A tyrosine in the loop near the target's C-terminus, with arginines close by on either side, marked one edge of an otherwise mostly helical site. The target was an antitoxin VbhA domain-containing protein from Lachnospiraceae, and the binder was an antibody Fv. All structures and binding effects described here were predicted by computation, and none was measured in an experiment.

Target sequence: MNYDKRFSDKAIKYLERVKKAGIENRQELDEISRQAYSDYREGILSEKEYGSIYALLIEYRYPR

Starting binder: VH: EVQLVQSGAEVKKPGESLKISCKGSGYTSTNIVIGWVRQMPGKGLEWMGIIFIEYNAIRYSPSFQGQVTISADKSITTAYLQWSSLKASDTAMYYCARYEPLPDAVIPELWGQGTLVTVSS VL: DIVMTQTPLSSPVTLGQPASISCRSSQSLLASDGINLLSWLQQRPGQPPRLLIYEASNRASGVPDRFSGSGAGTDFTLKISRVEAEDVGVYYCMQTLELPSTFGGGTKVEIK

Here is the predicted structure of the unmutated complex.
């Protein structure tokens, strides 16, 4: 997991939730995606924080 | 205003290499996802792959994996599509599109003007 | 890969009359959060594609309200309530539920 150590606690929790869900828990990955987007739209997550979460979701939802 | 400007039309011979570009301007975000779409003459649209520029996260359609290279230079917000050895069957219009990073989806909200690539012997 | 099938292939329409385009997917496009990940694109002659509808029924910015999308699961419809000359072109459905994203074969709308 490659994320900025200065990220907010909420962003770090999102990243940890993605890793805990793994590639197999599609329902949890979908929920994370919706919640993180909502928090980004409302300014709770910064642009960099949301981008990092989204990039990790791409890797887990669409493995190489 | 966000715009995607693609490099100009290309006329090539089989076996030659080619790299075409898709440059974005007016972005207010580093969360830039660029997809490439092929349209063969008189045919429909084919999804080739995407790149999340900031993280160099790339995914290919299986039909195009190993056939092309998608890359980017994030310092100039430019995505690239590249062939090491063109074939006549690569003759097509190639579009780039900016995909909105929405939940559960990558949606092509904004499109470049297209780059016509003609490969003929 | 999710196969997208569009009908009709061609839709000649009298100016000012409605048009209806069908799209069927080989599997449900309903995501776990209840959203159908189906988009409609318009490609006017000689132009790049343009996003019309996303999430089955939401109009993209700048799209006239004569365009509407409906449907769920595997069956989706794009309707143009009153076709205008500028609506001539090819319409594609597209799924974004999974990669690779896939497109329908297109439906040509033309004025007869």
């Amino acid at each position: 997991m490659n994320y900025d150590k200065r990220f907010s606690d909420k962003a770090i929790k999102y990243l940890e939730r993605v890793k805990k869900a793994g590639i197999e828990n599609r329902q949890e990955l979908d929920e994370i995606s919706r919640q993180a987007y909502s928090d980004y739209r409302e300014g709770i997550l910064s642009e960099k924080e949301y981008g990092s979460i989204y990039a990790l979701l791409i890797e887990y939802r669409y493995p190489r | 205003e966000v715009q995607l400007v693609q490099s100009g039309a290309e006329v090539k011979k089989p076996g030659e290499s080619l790299k075409i570009s898709c440059k974005g301007s007016g972005y207010t975000s580093t969360n830039i996802v660029i997809g490439w779409v092929r349209q063969m003459p008189g045919k429909g649209l084919e999804w080739m792959g995407i790149i999340f520029i900031e993280y160099n996260a790339i995914r290919y359609s299986p039909s195009f994996q190993g056939q092309v290279t998608i890359s980017a230079d994030k310092s100039i917000t430019t995505a690239y599509l590249q062939w090491s050895s063109l074939k006549a069957s690569d003759t097509a219009m190639y579009y780039c599109a900016r995909y909105e990073p929405l939940p559960d989806a990558v949606i092509p909200e904004l499109w470049g003007q297209g780059t016509l690539v003609t490969v003929s012997s | 890969d999710i196969v997208m099938t569009q009908t009709p292939l061609s839709s000649p329409v009298t100016l000012g009359q409605p048009a209806s385009i069908s799209c069927r997917s080989s599997q449900s496009l309903l995501a776990s959060d209840g959203i159908n990940l189906l988009s409609w694109l318009q490609q006017r002659p000689g132009q790049p594609p343009r996003l019309l509808i996303y999430e089955a029924s939401n109009r993209a910015s700048g799209v006239p309200d004569r365009f509407s999308g409906s449907g769920a699961g595997t069956d989706f419809t794009l309707k143009i309530s009153r076709v205008e000359a500028e609506d001539v072109g090819v319409y594609y459905c597209m799924q974004t539920l999974e990669l690779p994203s896939t497109f329908g074969g297109g439906t040509k709308v033309e004025i007869k």

Numbering is sequential along each chain. Binder residues are marked heavy or light, and unmarked residues belong to the target.

At the start, CDR-H1 hydrogen-bonded to E47, and heavy F52 and heavy Y55 covered the helix around G51 and A55. CDR-H3 reached S33, Y37, Y54 and R61, light D33 paired with R34, and heavy R59 and light L99 both met the loop tyrosine, Y62.

## Heavy T28G/P103L

Heavy T28G/P103L left the modelled interaction about the same, so the start remained the baseline. Heavy T28 had only grazed E47, and glycine made no lasting contact. In CDR-H3, heavy P103 had rested against S33, R34 and Y37, whereas leucine met S33, L57, R61 and Y62 in a shifted pose. The new contacts may have offset the lost ones.

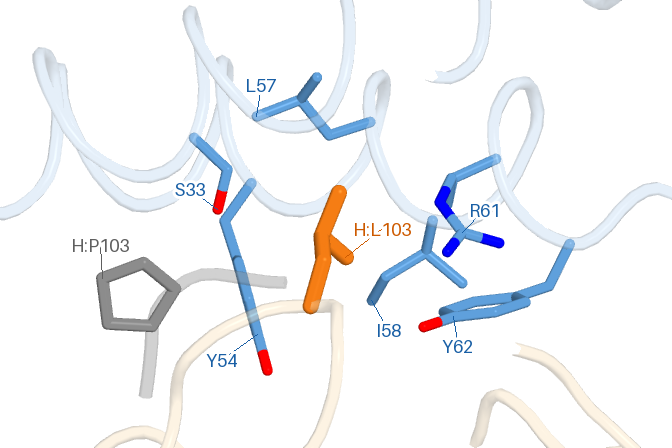
Heavy P103L near S33, L57, R61 and Y62, with the old binder laid onto the new pose, the old side chain gray, the new one orange and target residues blue. These views use one predicted model apiece and draw its polar contacts as dashes; the text counts only contacts that most of the models share.

## Heavy D104Y/light L97K

With heavy D104Y/light L97K, the modelled interaction got stronger, and this mutant became the baseline. Heavy D104 had formed a salt bridge with R61 but sat near the like-charged D30. Tyrosine lay against D30 and bonded to R61 through its backbone. In CDR-L3, light K97 only brushed Y62, much as the leucine had. Relief of charge repulsion plausibly helped, though neither mutation was tested alone.

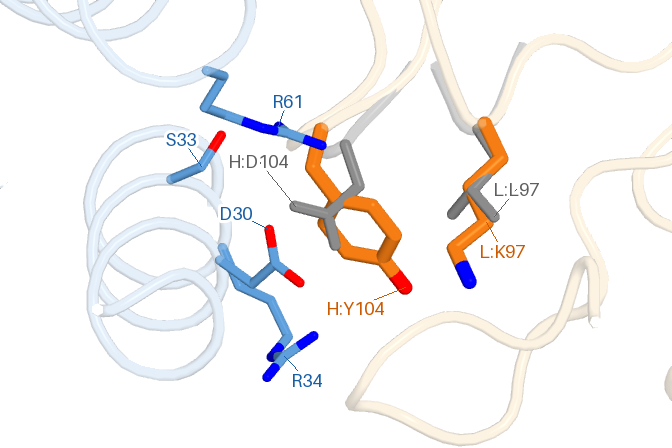
Heavy D104Y/light L97K, with D30, S33, R34 and R61.

## Heavy P103G

Heavy P103G weakened the modelled interaction and was dropped. In the baseline, the proline leaned on Y37 while its backbone hydrogen-bonded to S33 and R61. The mutant could not be placed reliably, so its contacts were unknown. Glycine's flexibility may have loosened the loop.

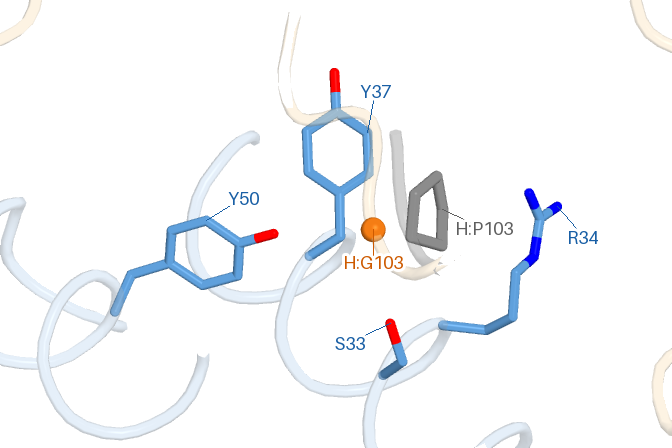
Heavy P103G, with S33, R34, Y37 and Y50.

## Heavy P103Y

Heavy P103Y also gave a weaker modelled interaction, and the baseline stood. Tyrosine touched S33 and R34 but lacked the proline's Y37 contact and backbone hydrogen bonds. A new bond from the backbone of light K97 to R61 apparently did not compensate.

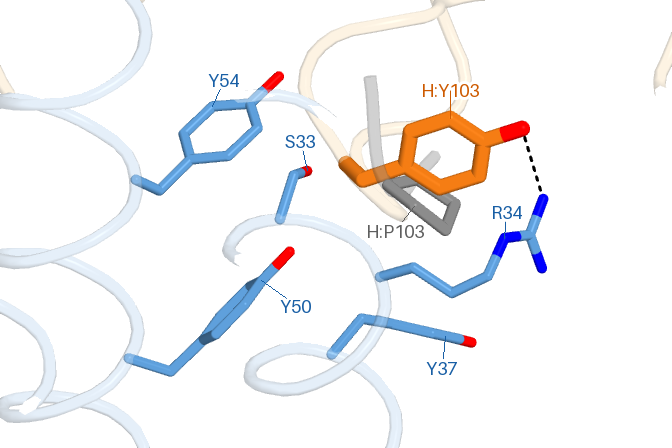
Heavy P103Y, with S33, R34, Y37, Y50 and Y54.

## Heavy P103A

The heavy P103A mutant had a weaker modelled interaction, so proline stayed. As with glycine, the pose was too uncertain to interpret. A methyl group probably could not replace the ring's restraint on the backbone or its surface against Y37.

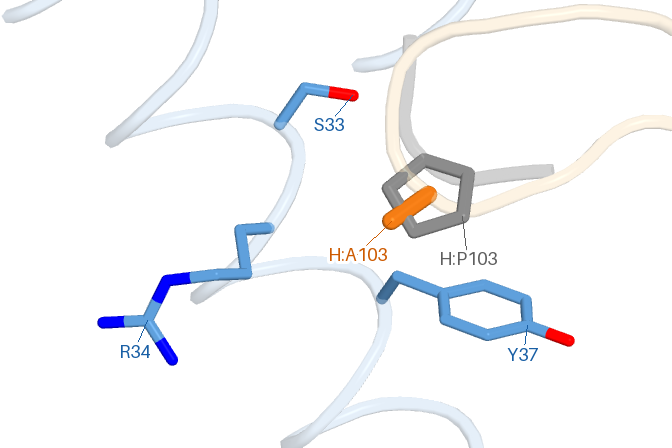
Heavy P103A, with S33, R34 and Y37.

## Heavy Y55K/light D33Y

After heavy Y55K/light D33Y, the modelled interaction was essentially unchanged, and neither mutation was kept. In CDR-H2, lysine lay along A55 and E59, where tyrosine had covered G51 and A55. In CDR-L1, light Y33 traded the R34 salt bridge for contact with D30 and R34 and a hydrogen bond to E31. Heavy V106 reached Y62, while heavy S29 lost its bond to E47 and heavy R59 its salt bridge with E59. Gains and losses seemed to balance.

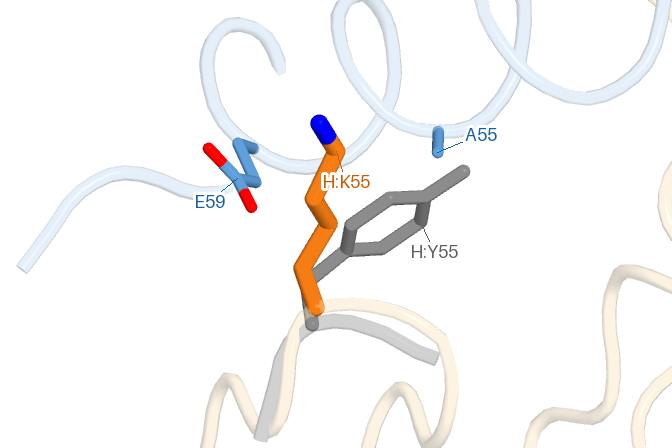
Heavy Y55K beside A55 and E59, with the old binder laid onto the new pose.

## Heavy A105S

Heavy A105S strengthened the modelled interaction and joined the baseline. This CDR-H3 residue only skimmed R61 and Y62 before and after, so its own contacts did not explain the result. Elsewhere, heavy N31 met Y54 and heavy F52 met Y62, although light D33 came near the like-charged E31. The hydroxyl may have acted indirectly, through loop shape.

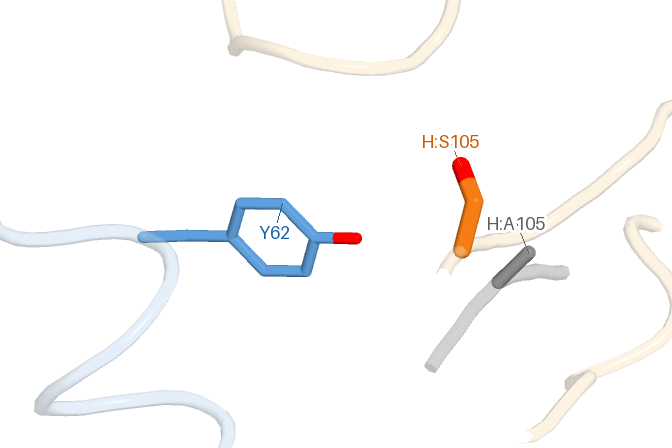
Heavy A105S, with Y62.

## Light K97D

Light K97D made the modelled interaction weaker and was set aside. The lysine had by now formed a backbone hydrogen bond to R26. Aspartate made salt bridges with R26 and R61, plus a backbone bond to R61, but heavy P103 lost its own bond to R61 and heavy F52 left Y62. The acid may have drawn R61 away from CDR-H3.

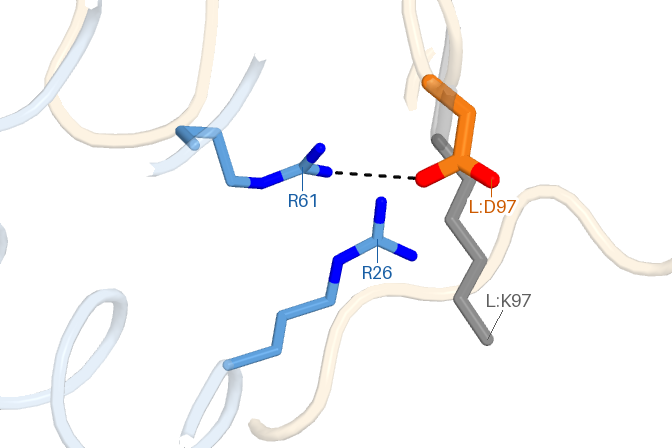
Light K97D, with R26 and R61.

## Light K97E

With light K97E, the modelled interaction again got weaker, and lysine was retained. The longer acid replaced the backbone bond to R26 with the same salt bridges, and heavy P103 again lost R61. The repeat suggested that pairing charges here cost more in neighbouring contacts than it returned.

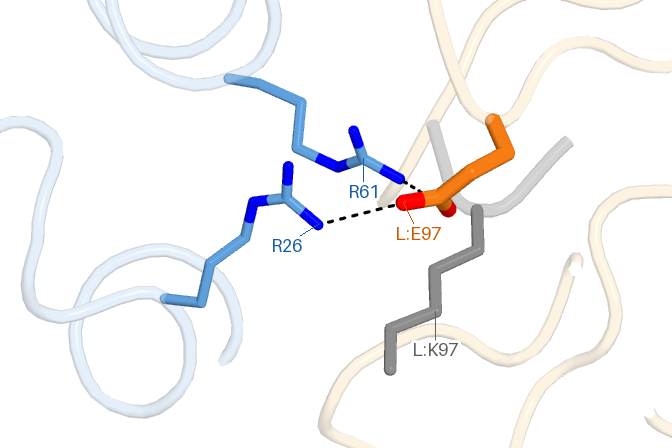
Light K97E, with R26 and R61.

## Heavy Y55K/Y104L

Heavy Y55K/Y104L weakened the modelled interaction, leaving the baseline in place. Heavy Y55 had spanned G51, Y54, A55 and I58, of which lysine kept only A55. Heavy Y104 had covered D30 and R34, while leucine kept D30 and added a backbone bond to R61. The salt bridge from heavy R59 to E59 also disappeared. Lost aromatic surface was a likely cause, but the effect could not be divided between the mutations.

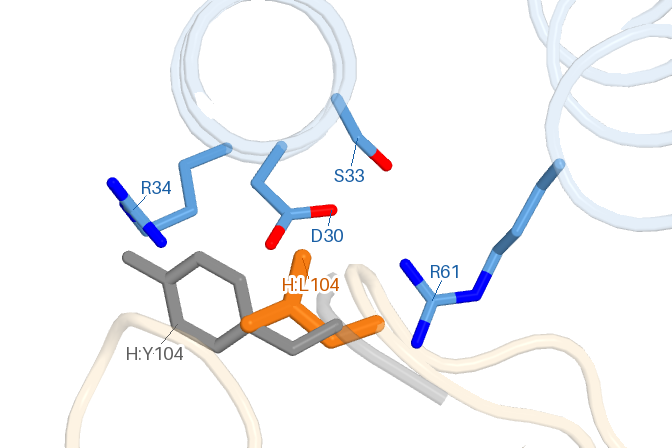
Heavy Y104L, with D30, S33, R34 and R61.

## Heavy F52Y

For heavy F52Y, the modelled interaction came out weaker, and phenylalanine stayed. Its ring had contacted Y54, I58 and Y62. Tyrosine left Y62, added G51 and A55, and hydrogen-bonded to the G51 backbone, while heavy Y55 gained bonds to S52. These contacts did not readily explain the loss, though burying a hydroxyl can cost more than its hydrogen bond repays.

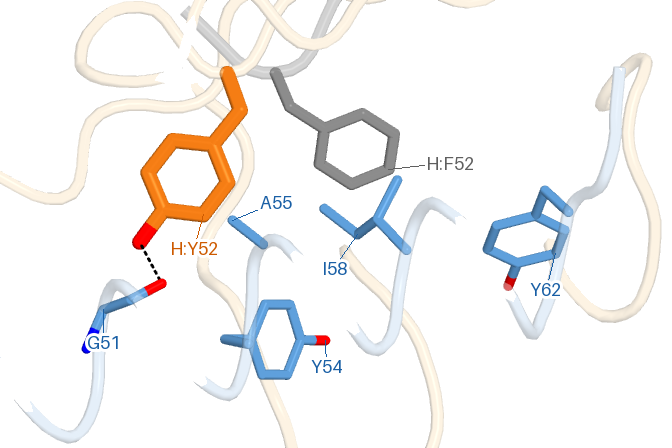
Heavy F52Y, with G51, Y54, A55, I58 and Y62.

## Heavy P103E

Heavy P103E made the modelled interaction much weaker and was discarded. No dependable pose emerged to compare with the proline's hold on S33, Y37 and R61. Glutamate may have combined a looser backbone with an unwelcome charge beside Y37.

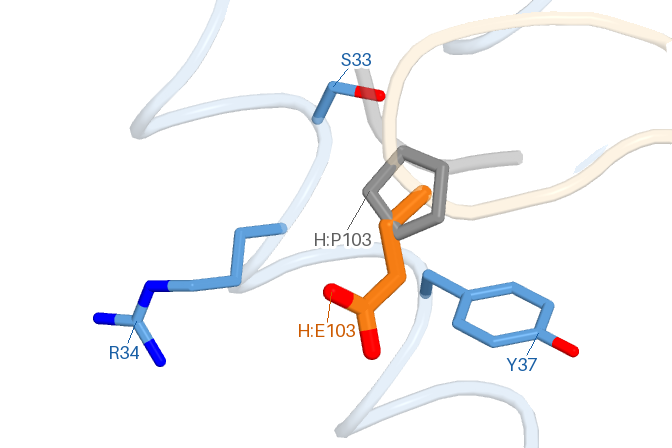
Heavy P103E, with S33, R34 and Y37.

## Heavy T30H/light L99I

The heavy T30H/light L99I mutant showed a weaker modelled interaction and was not carried forward. Heavy T30 had hydrogen-bonded to E47, which histidine hardly reached. Light I99 kept the leucine's contact with Y62, while heavy Y104 came away from R34. The missing E47 bond was a plausible cause, but the isoleucine could also have contributed.

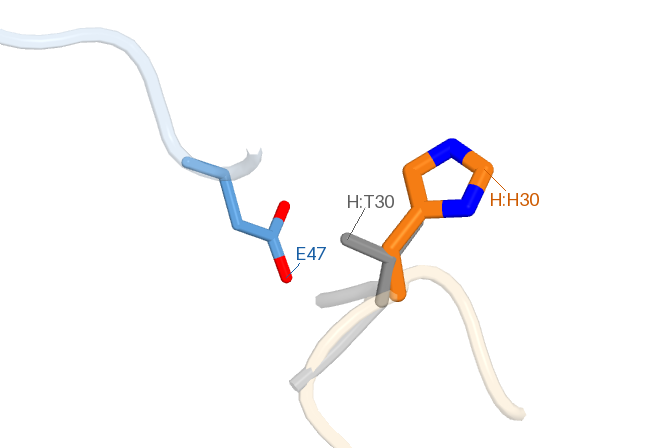
Heavy T30H beside E47, with the old binder laid onto the new pose.

## Heavy P101L

With heavy P101L, the modelled interaction got stronger, giving a new baseline. Both residues sat against Y54 from CDR-H3, and the larger leucine may have covered that ring better. Heavy N31 moved from Y54 to bond with the E47 backbone, heavy F52 exchanged Y62 for G51 and A55, and light D33 was no longer close to E31. Since heavy F52 left Y62 here too, that loss alone was unlikely to explain the earlier weaker mutants.

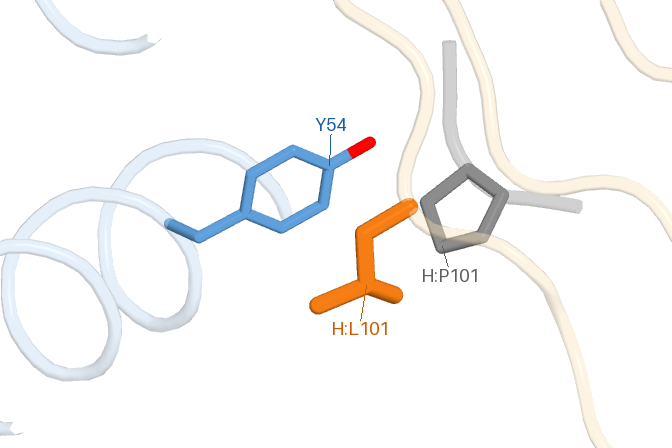
Heavy P101L, with Y54.

## Heavy A57V

Heavy A57V strengthened the modelled interaction and was kept. This CDR-H2 alanine had made no consistent contact, whereas valine reached E59. The added nonpolar bulk probably filled space at the interface edge, even though heavy F52 lost I58 and heavy R59 lost a bond to the E59 backbone.

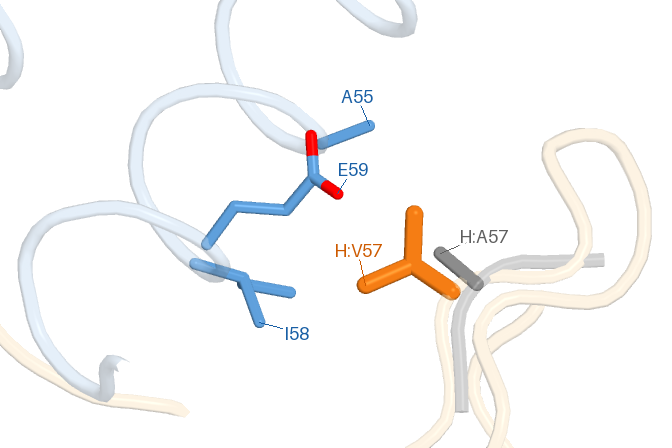
Heavy A57V, with A55, I58 and E59.

## Final design

The best design carried heavy A57V/P101L/D104Y/A105S and light L97K. Its modelled interaction was much stronger than that of the start, and its interface was predicted with confidence.

Final binder: VH: EVQLVQSGAEVKKPGESLKISCKGSGYTSTNIVIGWVRQMPGKGLEWMGIIFIEYNVIRYSPSFQGQVTISADKSITTAYLQWSSLKASDTAMYYCARYELLPYSVIPELWGQGTLVTVSS VL: DIVMTQTPLSSPVTLGQPASISCRSSQSLLASDGINLLSWLQQRPGQPPRLLIYEASNRASGVPDRFSGSGAGTDFTLKISRVEAEDVGVYYCMQTKELPSTFGGGTKVEIK

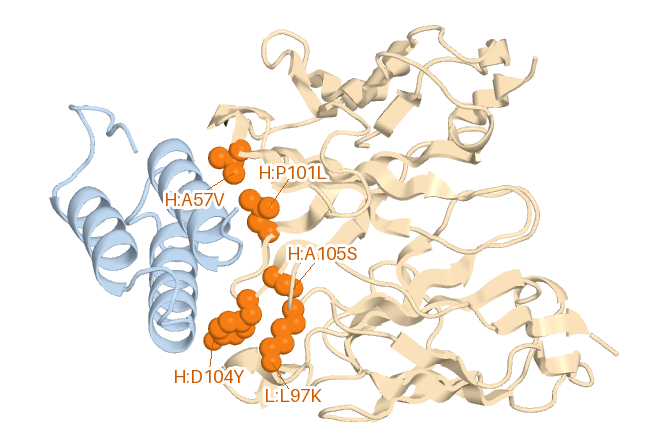
The whole final complex, with the target pale blue, the binder pale orange and side chains that differ from the start as orange spheres.

The predictions favored a CDR-H3 with leucine at heavy 101 against Y54, proline at heavy 103 among S33, Y37 and R61, and serine at heavy 105. Tyrosine at heavy 104, over D30 and R34, was favored jointly with lysine at light 97. In CDR-H2, phenylalanine at heavy 52 and tyrosine at heavy 55 covered the helix around G51 and A55, and valine suited heavy 57 beside E59. Small polar residues at heavy 29 to 31 held E47, light D33 paired with R34, and heavy R59 and light L99 lay against Y62.

The predictions disfavored acids at light 97 and tyrosine at heavy 52, despite their added polar contacts, as well as the pairs heavy Y55K/Y104L and heavy T30H/light L99I. At heavy 103 they went against glycine, alanine, tyrosine and especially glutamate. Leucine was the only replacement tolerated there, and it was tested only alongside heavy T28G in the starting design.